The target was the NlpE N-terminal domain-containing protein from Chitinophaga.

Target sequence: MHMKPFSLLLIAGAALAVSCQQSGTTTDHTSDSTLTQGDTATTASTSPLATGLQCFTQVVGKDTAFLHLEAANDSISGQLEYHRYEKDSNKGDIKGSLQGNIITVQYHFMSEGMMSTRQEVFKLDGERLYAGLPASFDEQGAPVFEKDPANIKFDTTPFVKVPCP

Starting minibinder sequence: SEEELEELIEELREEFKELVNEYLELLDEMAENGGGIEEEQELSSIYEAIESARPAILEAKRALAQAQ

Computed backbone of the complex, before any changes:
């Protein structure tokens, strides 16, 4: 086996350079930061994930991802951004639930000017999250994960907890 | 043009299918032979490519539908 890097060639594959001028600036809401730390009302279940807002980042080579996650009871919501070197970035909202140490969400995101959706799964282990890998893909090409979480394979590079910006 | 969009969609679908085949072949090989961390990293990298390619197909299909 030599060698073959699976050179992912996605590079720019589109023969169209359609750069869209979207309005770029969304206004804000960057919340600024004043995080109130004492906000956590702890009615969350005894889950391993604390209630309130938490942020995580993953770095793989030159690619990064940022996850902004809020848990309330077993409900999860937040935002997820992927910034891939030499490819379009995508970002959008997640919404779903936590069961045990497994977070399952639907990710609704913008990529290439188009809204898309896919399921994402994360395993929580301490202050790290590991993204799940699918077992197959359906007829529309969307990922399909194993039903029993014990059978899901997970990425080995964690999303690590960081201060929220 | 519609014809250019149809060709683009077909090229993107072929690339997507190749990526999915690579992913599933590696997954099957890992099931037979055991996989270590390098194989898991490769699987993750192929999956990332699959997920980057899928939205482009959906966008091209939407553009074609609007042009028809």
């Amino acid at each position: 086996m030599h060698m073959k890097p699976f050179s992912l060639l996605l590079i720019a594959g589109a023969a169209l350079a359609v750069s869209c001028q979207q309005s770029g600036t969304t206004t804000d809401h960057t919340s600024d930061s004043t995080l109130t730390q004492g906000d956590t009302a702890t009615t969350a279940s005894t889950s391993p994930l604390a209630t309130g807002l938490q942020c995580f980042t993953q770095v793989v080579g030159k690619d990064t991802a940022f996850l902004h996650l809020e848990a309330a009871n077993d409900s999860i919501s937040g935002q997820l951004e992927y910034h891939r070197y030499e490819k379009d970035s995508n970002k959008g909202d997640i919404k779903g639930s936590l069961q045990g140490n497994i977070i399952t969400v639907q990710y609704h995101f913008m990529s290439e000017g188009m809204m898309s959706t896919r399921q994402e799964v994360f395993k929580l282990d301490g202050e790290r999250l590991y993204a799940g890998l699918p077992a197959s893909f359906d007829e529309q090409g969307a990922p399909v994960f194993e039903k029993d979480p014990a059978n899901i394979k997970f990425d080995t590079t964690p999303f690590v907890k960081v201060p929220c910006p | 043009s519609e014809e250019e969009l149809e060709e683009l969609i077909e090229e993107l679908r072929e690339e997507f299918k190749e990526l999915v085949n690579e992913y599933l072949e590696l997954l099957d090989e890992m099931a037979e032979n055991g996989g270590g961390i390098e194989e898991e990293q490769e699987l993750s990298s192929i999956y990332e490519a699959i997920e980057s390619a899928r939205p482009a197909i959906l966008e091209a299909k939407r553009a074609l539908a609007q042009a028809q």

All structures and outcomes here were computed, with each mutant judged by a score for its predicted interface and none by experiment.

## Mutant 1: positions 42 and 50

With tyrosine in place of Glu42 and methionine in place of Ile50, the binder came out far behind the starting design in the prediction. Ile50, on the binder's second helix, had rested against target Phe137, while Glu42 had no stable partner. The mutant could not be placed reliably on the target, so there were no new contacts to interpret. A flexible methionine may have suited the aromatic ring less well than a compact isoleucine, but neither edit was tested alone. The starting design remained the current lead.

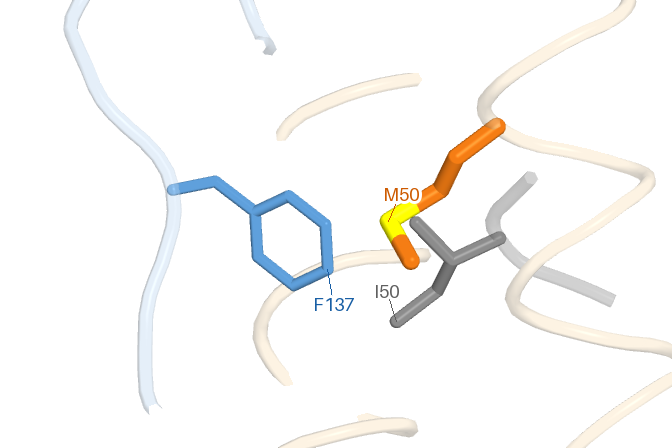
Methionine in place of Ile50 near target Phe137, with the old side chain in gray, the new one in orange and the target in blue. Dashes in these pictures mark polar contacts in a single prediction; the text goes by what most predictions agree on, which may be fewer bonds.

## Mutant 2: positions 43 and 59

Aspartate in place of Leu43, together with histidine in place of Glu59, decreased predicted affinity. Leu43 had made a hydrophobic contact with target Leu133, which aspartate did not keep. His59 still touched target Met114 and also reached Glu112, hydrogen bonding to its backbone. Putting a charge where two leucines had met was the likelier cost, although the binder also shifted and the two edits could not be separated.

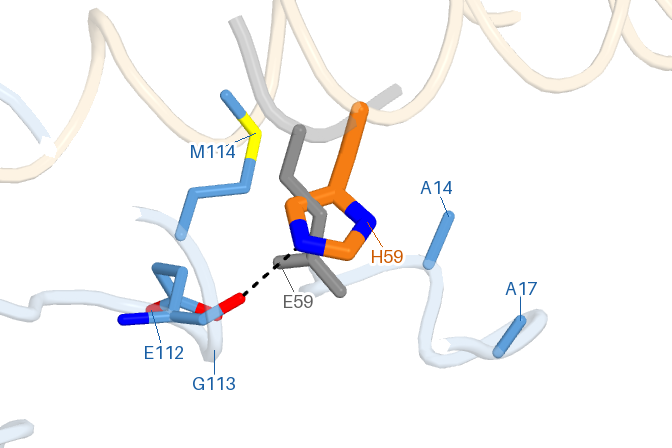
Histidine in place of Glu59, with target Glu112, Gly113 and Met114.

## Mutant 3: position 42

Lysine in place of Glu42 was predicted to be neutral. Neither side chain made a lasting contact with the target, which probably explains why this site on the second helix accepted a reversal of charge. The edit was not kept.

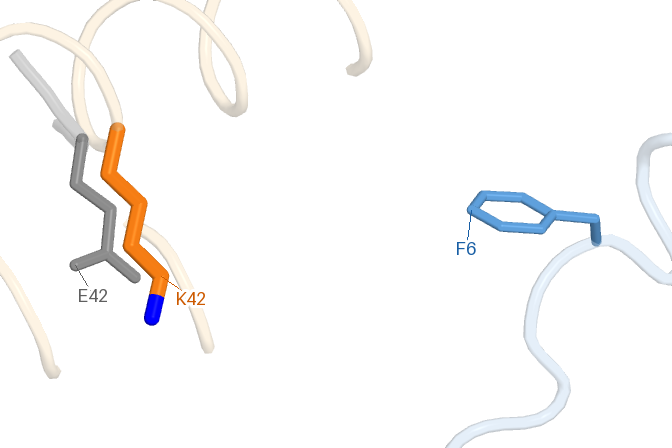
Lysine in place of Glu42, with target Phe6.

## Mutant 4: positions 20 and 47

The mutant with methionine in place of Val20 and isoleucine in place of Tyr47 was inferior by the score. On the first helix, Met20 met target Phe137 as valine had. On the second, Tyr47 had spanned target Pro134, Phe137 and Pro143, whereas isoleucine reached only the first two. The binder moved, and its Leu27 lost target Ala135. Aromatic rings stack well against prolines, so the missing ring was a plausible cause, though Met20 may have contributed.

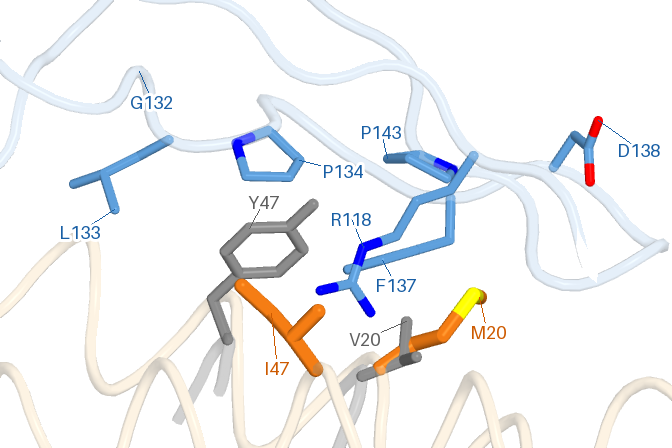
Isoleucine in place of Tyr47 and methionine in place of Val20, with target residues including Pro134, Phe137 and Pro143.

## Mutant 5: position 23

Isoleucine in place of Tyr23 had a strongly negative predicted effect. From the first helix, Tyr23 had lain against target Pro134 and Phe137 and formed a hydrogen bond to the Pro134 backbone. The mutant gave no trustworthy bound arrangement. Isoleucine is hydrophobic but has neither a broad ring nor a hydroxyl, so this single edit suggested that the site needed tyrosine's shape, its hydrogen bond, or both.

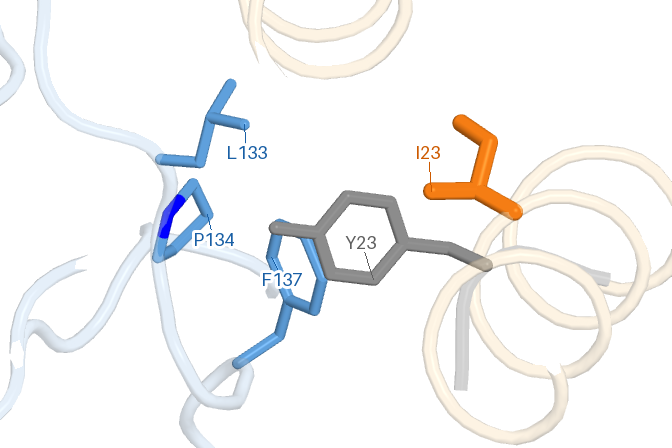
Isoleucine in place of Tyr23, overlaid on the earlier design's pose, with target Leu133, Pro134 and Phe137.

## Mutant 6: positions 23 and 50

When isoleucine in place of Tyr23 was combined with methionine in place of Ile50, predicted affinity decreased sharply against the current lead. Both original residues had touched target Phe137, one from each helix, and the mutant's position was again uncertain. The edit at position 23 had caused a large drop alone, so this showed only that Met50 did not rescue it.

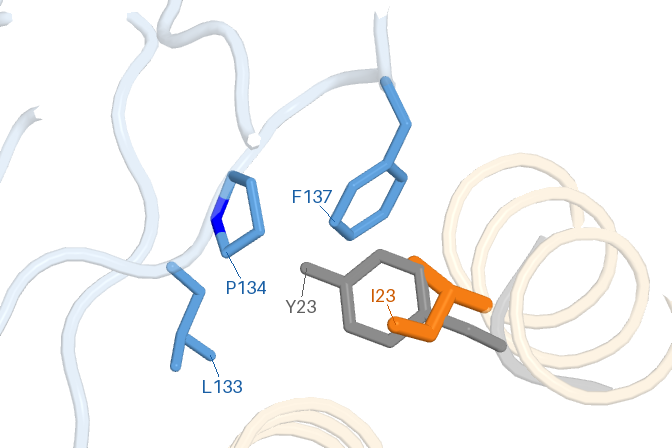
Isoleucine in place of Tyr23, with target Leu133, Pro134 and Phe137.

## Mutant 7: positions 44 and 62

Lysine in place of Ser44 and tyrosine in place of Arg62 left predicted affinity about unchanged. Serine's hydrogen bond to target Asp155 became a salt bridge, and Tyr62 lay against target Met114 as arginine had. The binder shifted, losing contacts from its Glu40, Leu43 and Glu59. The new charge pair may have offset those losses, but the design gained nothing overall and was not carried forward.

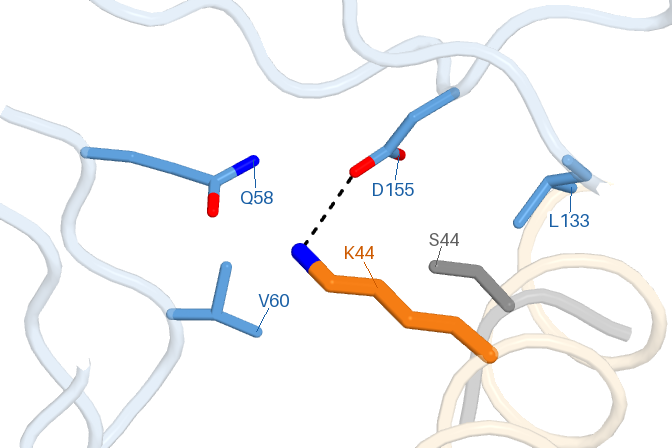
Lysine in place of Ser44, with target Gln58, Val60, Leu133 and Asp155.

## Mutant 8: position 22

With aspartate in place of Glu22, the binder came out level in the prediction. Glu22, on the first helix, had no consistent target contact, and aspartate only grazed target Met1. Binder Glu59 also lost touch with target Met114. Little change was understandable for a peripheral edit that kept the charge and removed one methylene group.

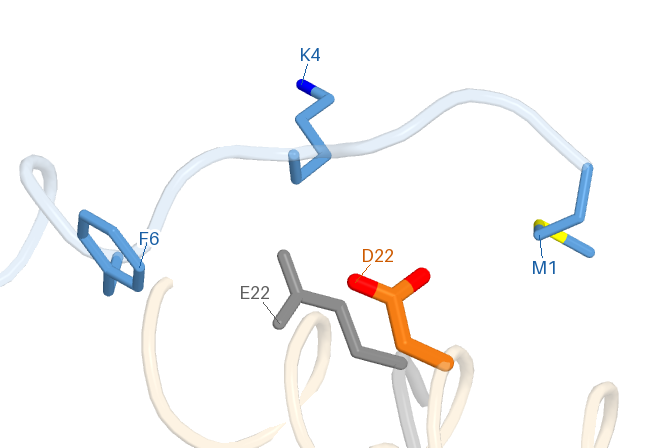
Aspartate in place of Glu22, with target Met1, Lys4 and Phe6.

## Mutant 9: position 62

The predicted effect of lysine in place of Arg62 was negligible. Although the binder's placement changed, lysine kept the contact with target Met114. Both residues carry a positive charge at the end of a hydrocarbon stretch, and either stretch could presumably lie along a methionine.

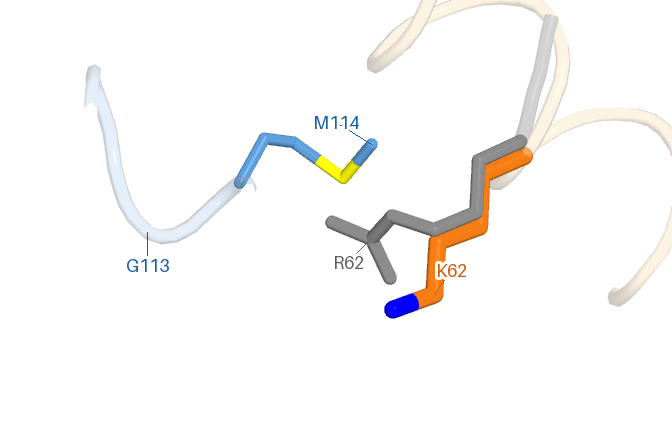
Lysine in place of Arg62, with target Gly113 and Met114.

## Mutant 10: position 62 again

Aspartate in place of Arg62 was equivalent to the current lead by the score. Even this short, acidic side chain touched target Met114. Arginine, tyrosine, lysine and aspartate had now all made that contact, suggesting that this site near the end of the second helix demanded no particular charge or shape.

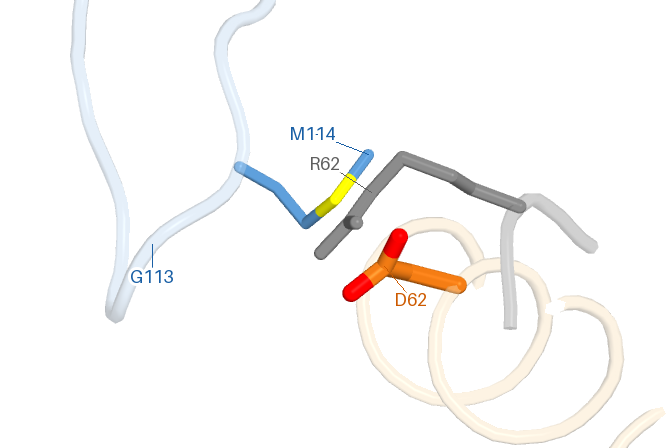
Aspartate in place of Arg62, with target Gly113 and Met114.

## Mutant 11: positions 8 and 56

Glutamine in place of Leu8, paired with serine in place of Ala56, was predicted to be deleterious. Position 8 had no regular target contact before or after, and serine lost only alanine's glancing approach to target Glu112. The binder shifted, but these contacts did not explain the result. Both edits added polarity and might have disturbed the binder's own helical packing.

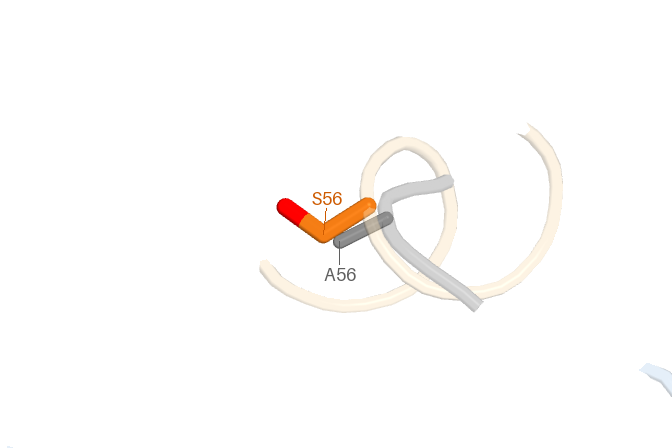
Serine in place of Ala56, with the old binder overlaid on the new pose and no target residue close enough to draw.

## Mutant 12: positions 42 and 48

Lysine in place of Glu42 and proline in place of Glu48 put the mutant far behind in the prediction. Glu48 had formed a salt bridge with target Arg84, while lying near the like charge of target Asp63. No dependable complex emerged for the mutant. Since Lys42 had been neutral alone, proline was the likely cause. It removed the charge and, lacking a backbone amide hydrogen, could have distorted the second helix amid its interface residues.

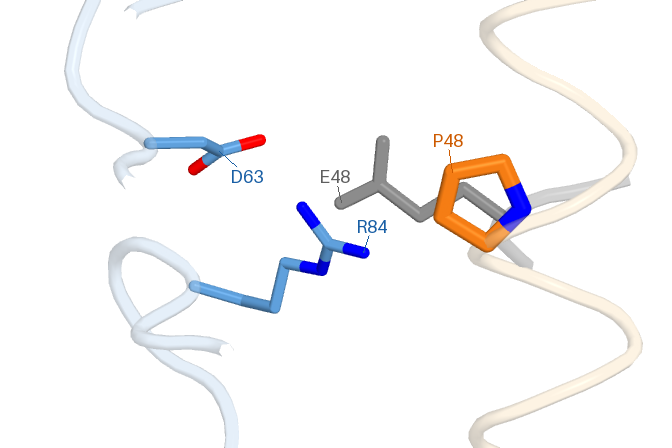
Proline in place of Glu48, overlaid on the earlier design's pose, with target Asp63 and Arg84.

## Mutant 13: position 40

Methionine in place of Glu40 increased predicted affinity. Glutamate, early in the second helix, had touched only target Thr156, whereas methionine lay across Lys153, Phe154 and Thr156. A flexible, nonpolar side chain probably suited this stretch because it could settle against the carbon-rich parts of those residues without the cost of stripping water from a carboxylate. This mutant replaced the starting design as the current lead.

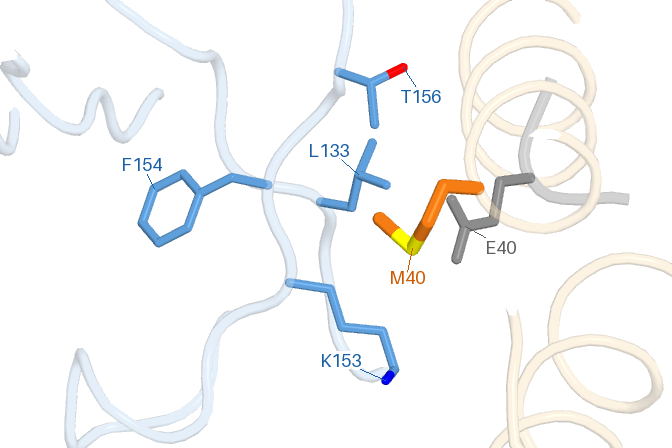
Methionine in place of Glu40, with target Leu133, Lys153, Phe154 and Thr156.

## Mutant 14: positions 22 and 48

Methionine in place of Glu22 and aspartate in place of Glu48 were together predicted to be neutral. In the current lead, Glu22 touched target Met1, a contact that methionine lacked. The shorter Asp48 lost the salt bridge to target Arg84 and sat near the negatively charged target Asp63. Unless Met22 compensated, that bridge was dispensable, which pointed to backbone distortion as the trouble with proline at this position. Neither edit was kept.

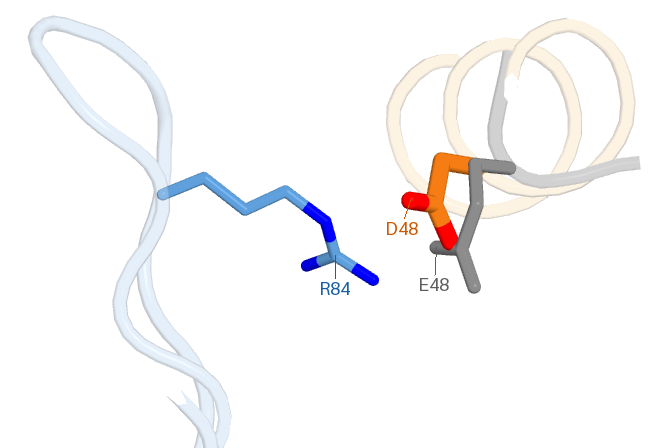
Aspartate in place of Glu48, with target Arg84.

## Mutant 15: positions 49 and 59

The mutant with serine in place of Ala49 and lysine in place of Glu59 was superior by the score. In the current lead, Glu59 had only skimmed target Glu112 and Met114, while lysine settled against both. Ser49 brushed target Lys87, where alanine had had no stable contact. Nearby, binder Ser52 gained a contact with target Lys87, and binder Pro55 with target Glu112.

Exchanging a negative charge for a positive one beside Glu112 plausibly helped, although no salt bridge was seen and the contribution of Ser49 was not isolated. Both edits joined Met40 in the current lead.

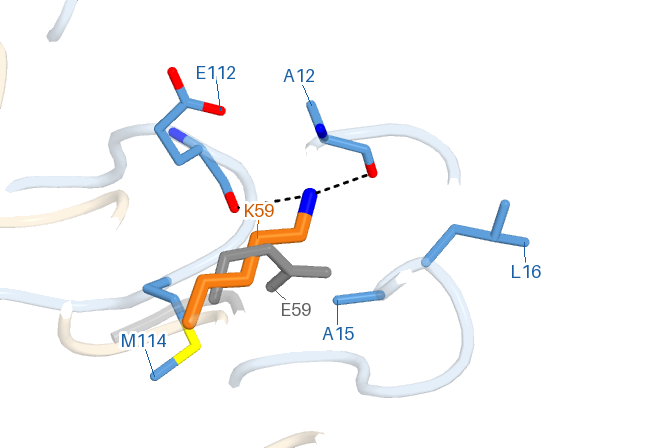
Lysine in place of Glu59, with target residues including Glu112 and Met114.

## Mutant 16: position 16

With methionine in place of Phe16, predicted affinity decreased. The phenylalanine, on the first helix, had rested on target Gly141. Methionine touched both Gln140 and Gly141 of the target, but the binder moved, so that its Met30 lost target Lys153 and its Met40 lost target Lys153 and Thr156. A flat ring over the backbone exposed at a glycine may have helped set the binder's orientation. An extra local contact could thus come with losses at the other end of the interface.

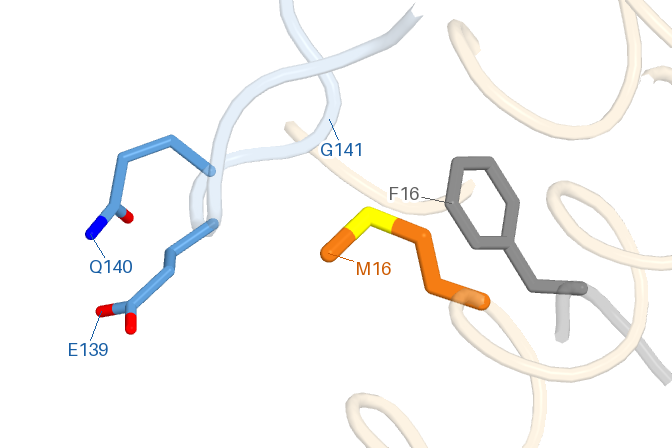
Methionine in place of Phe16, with target Glu139, Gln140 and Gly141.

## Mutant 17: positions 26 and 58

Valine in place of Leu26 and lysine in place of Leu58 came out even with the current lead in the prediction. Neither residue at position 26 engaged the target. Leu58 had just reached target Met114 and Ser116, whereas lysine lay against Met114 and hydrogen bonded to the target backbone at Met115. Elsewhere, binder Tyr47 lost target Leu133, binder Ser52 lost target Lys87, and binder Arg54 moved its hydrogen bond from the backbone of target Gln140 to that of Gly141. Gains and losses may have cancelled, and the edits were not kept.

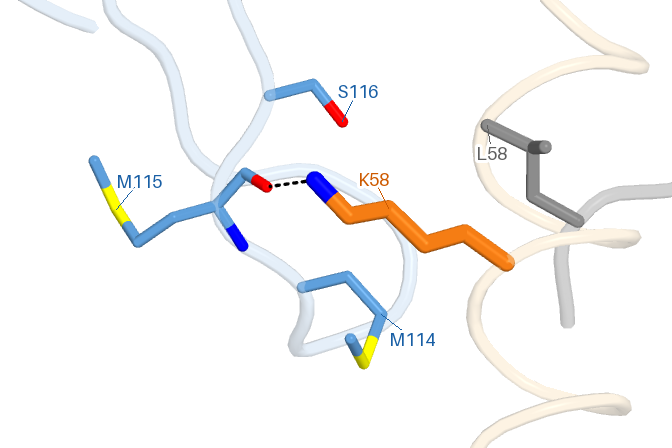
Lysine in place of Leu58, with target Met114, Met115 and Ser116.

## The final design

The best design was mutant 15, which came out far ahead of the start in the prediction and had a confidently modelled interface. It carried methionine in place of Glu40, serine in place of Ala49 and lysine in place of Glu59.

Final sequence: SEEELEELIEELREEFKELVNEYLELLDEMAENGGGIEEMQELSSIYESIESARPAILKAKRALAQAQ

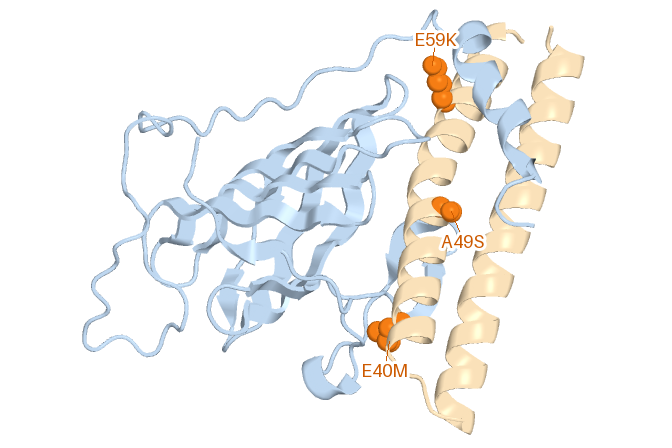
The whole final complex, with the target in pale blue, the binder in pale orange and the side chains that differ from the start as orange spheres.

## What this target wanted from a binder

The predictions favored aromatic and hydrophobic cover over target Leu133, Pro134, Phe137 and Pro143. The clearest requirement was binder Tyr23, with its ring and its hydrogen bond to the target backbone. Tyr47, Leu43 and Ile50 also appeared worth keeping, on the weaker evidence of paired edits. On either side of this patch, single edits favored phenylalanine at position 16 against target Gly141 and methionine at position 40 against target Lys153 and Thr156.

Along the rest of the second helix, the predictions favored Lys59 near target Glu112 together with Ser49 near target Lys87. Binder Glu51 formed a salt bridge with target Arg118 and binder Arg54 bonded to the target backbone, but neither was edited, so their importance remained untested. Binder positions 22 and 62 accepted varied side chains, and position 42 accepted lysine.

The predictions argued against exchanging the interface aromatics for aliphatic residues and against proline within the second helix. Less certainly, they disfavored a charge facing target Leu133 and polar replacements for binder Leu8 and Ala56 together.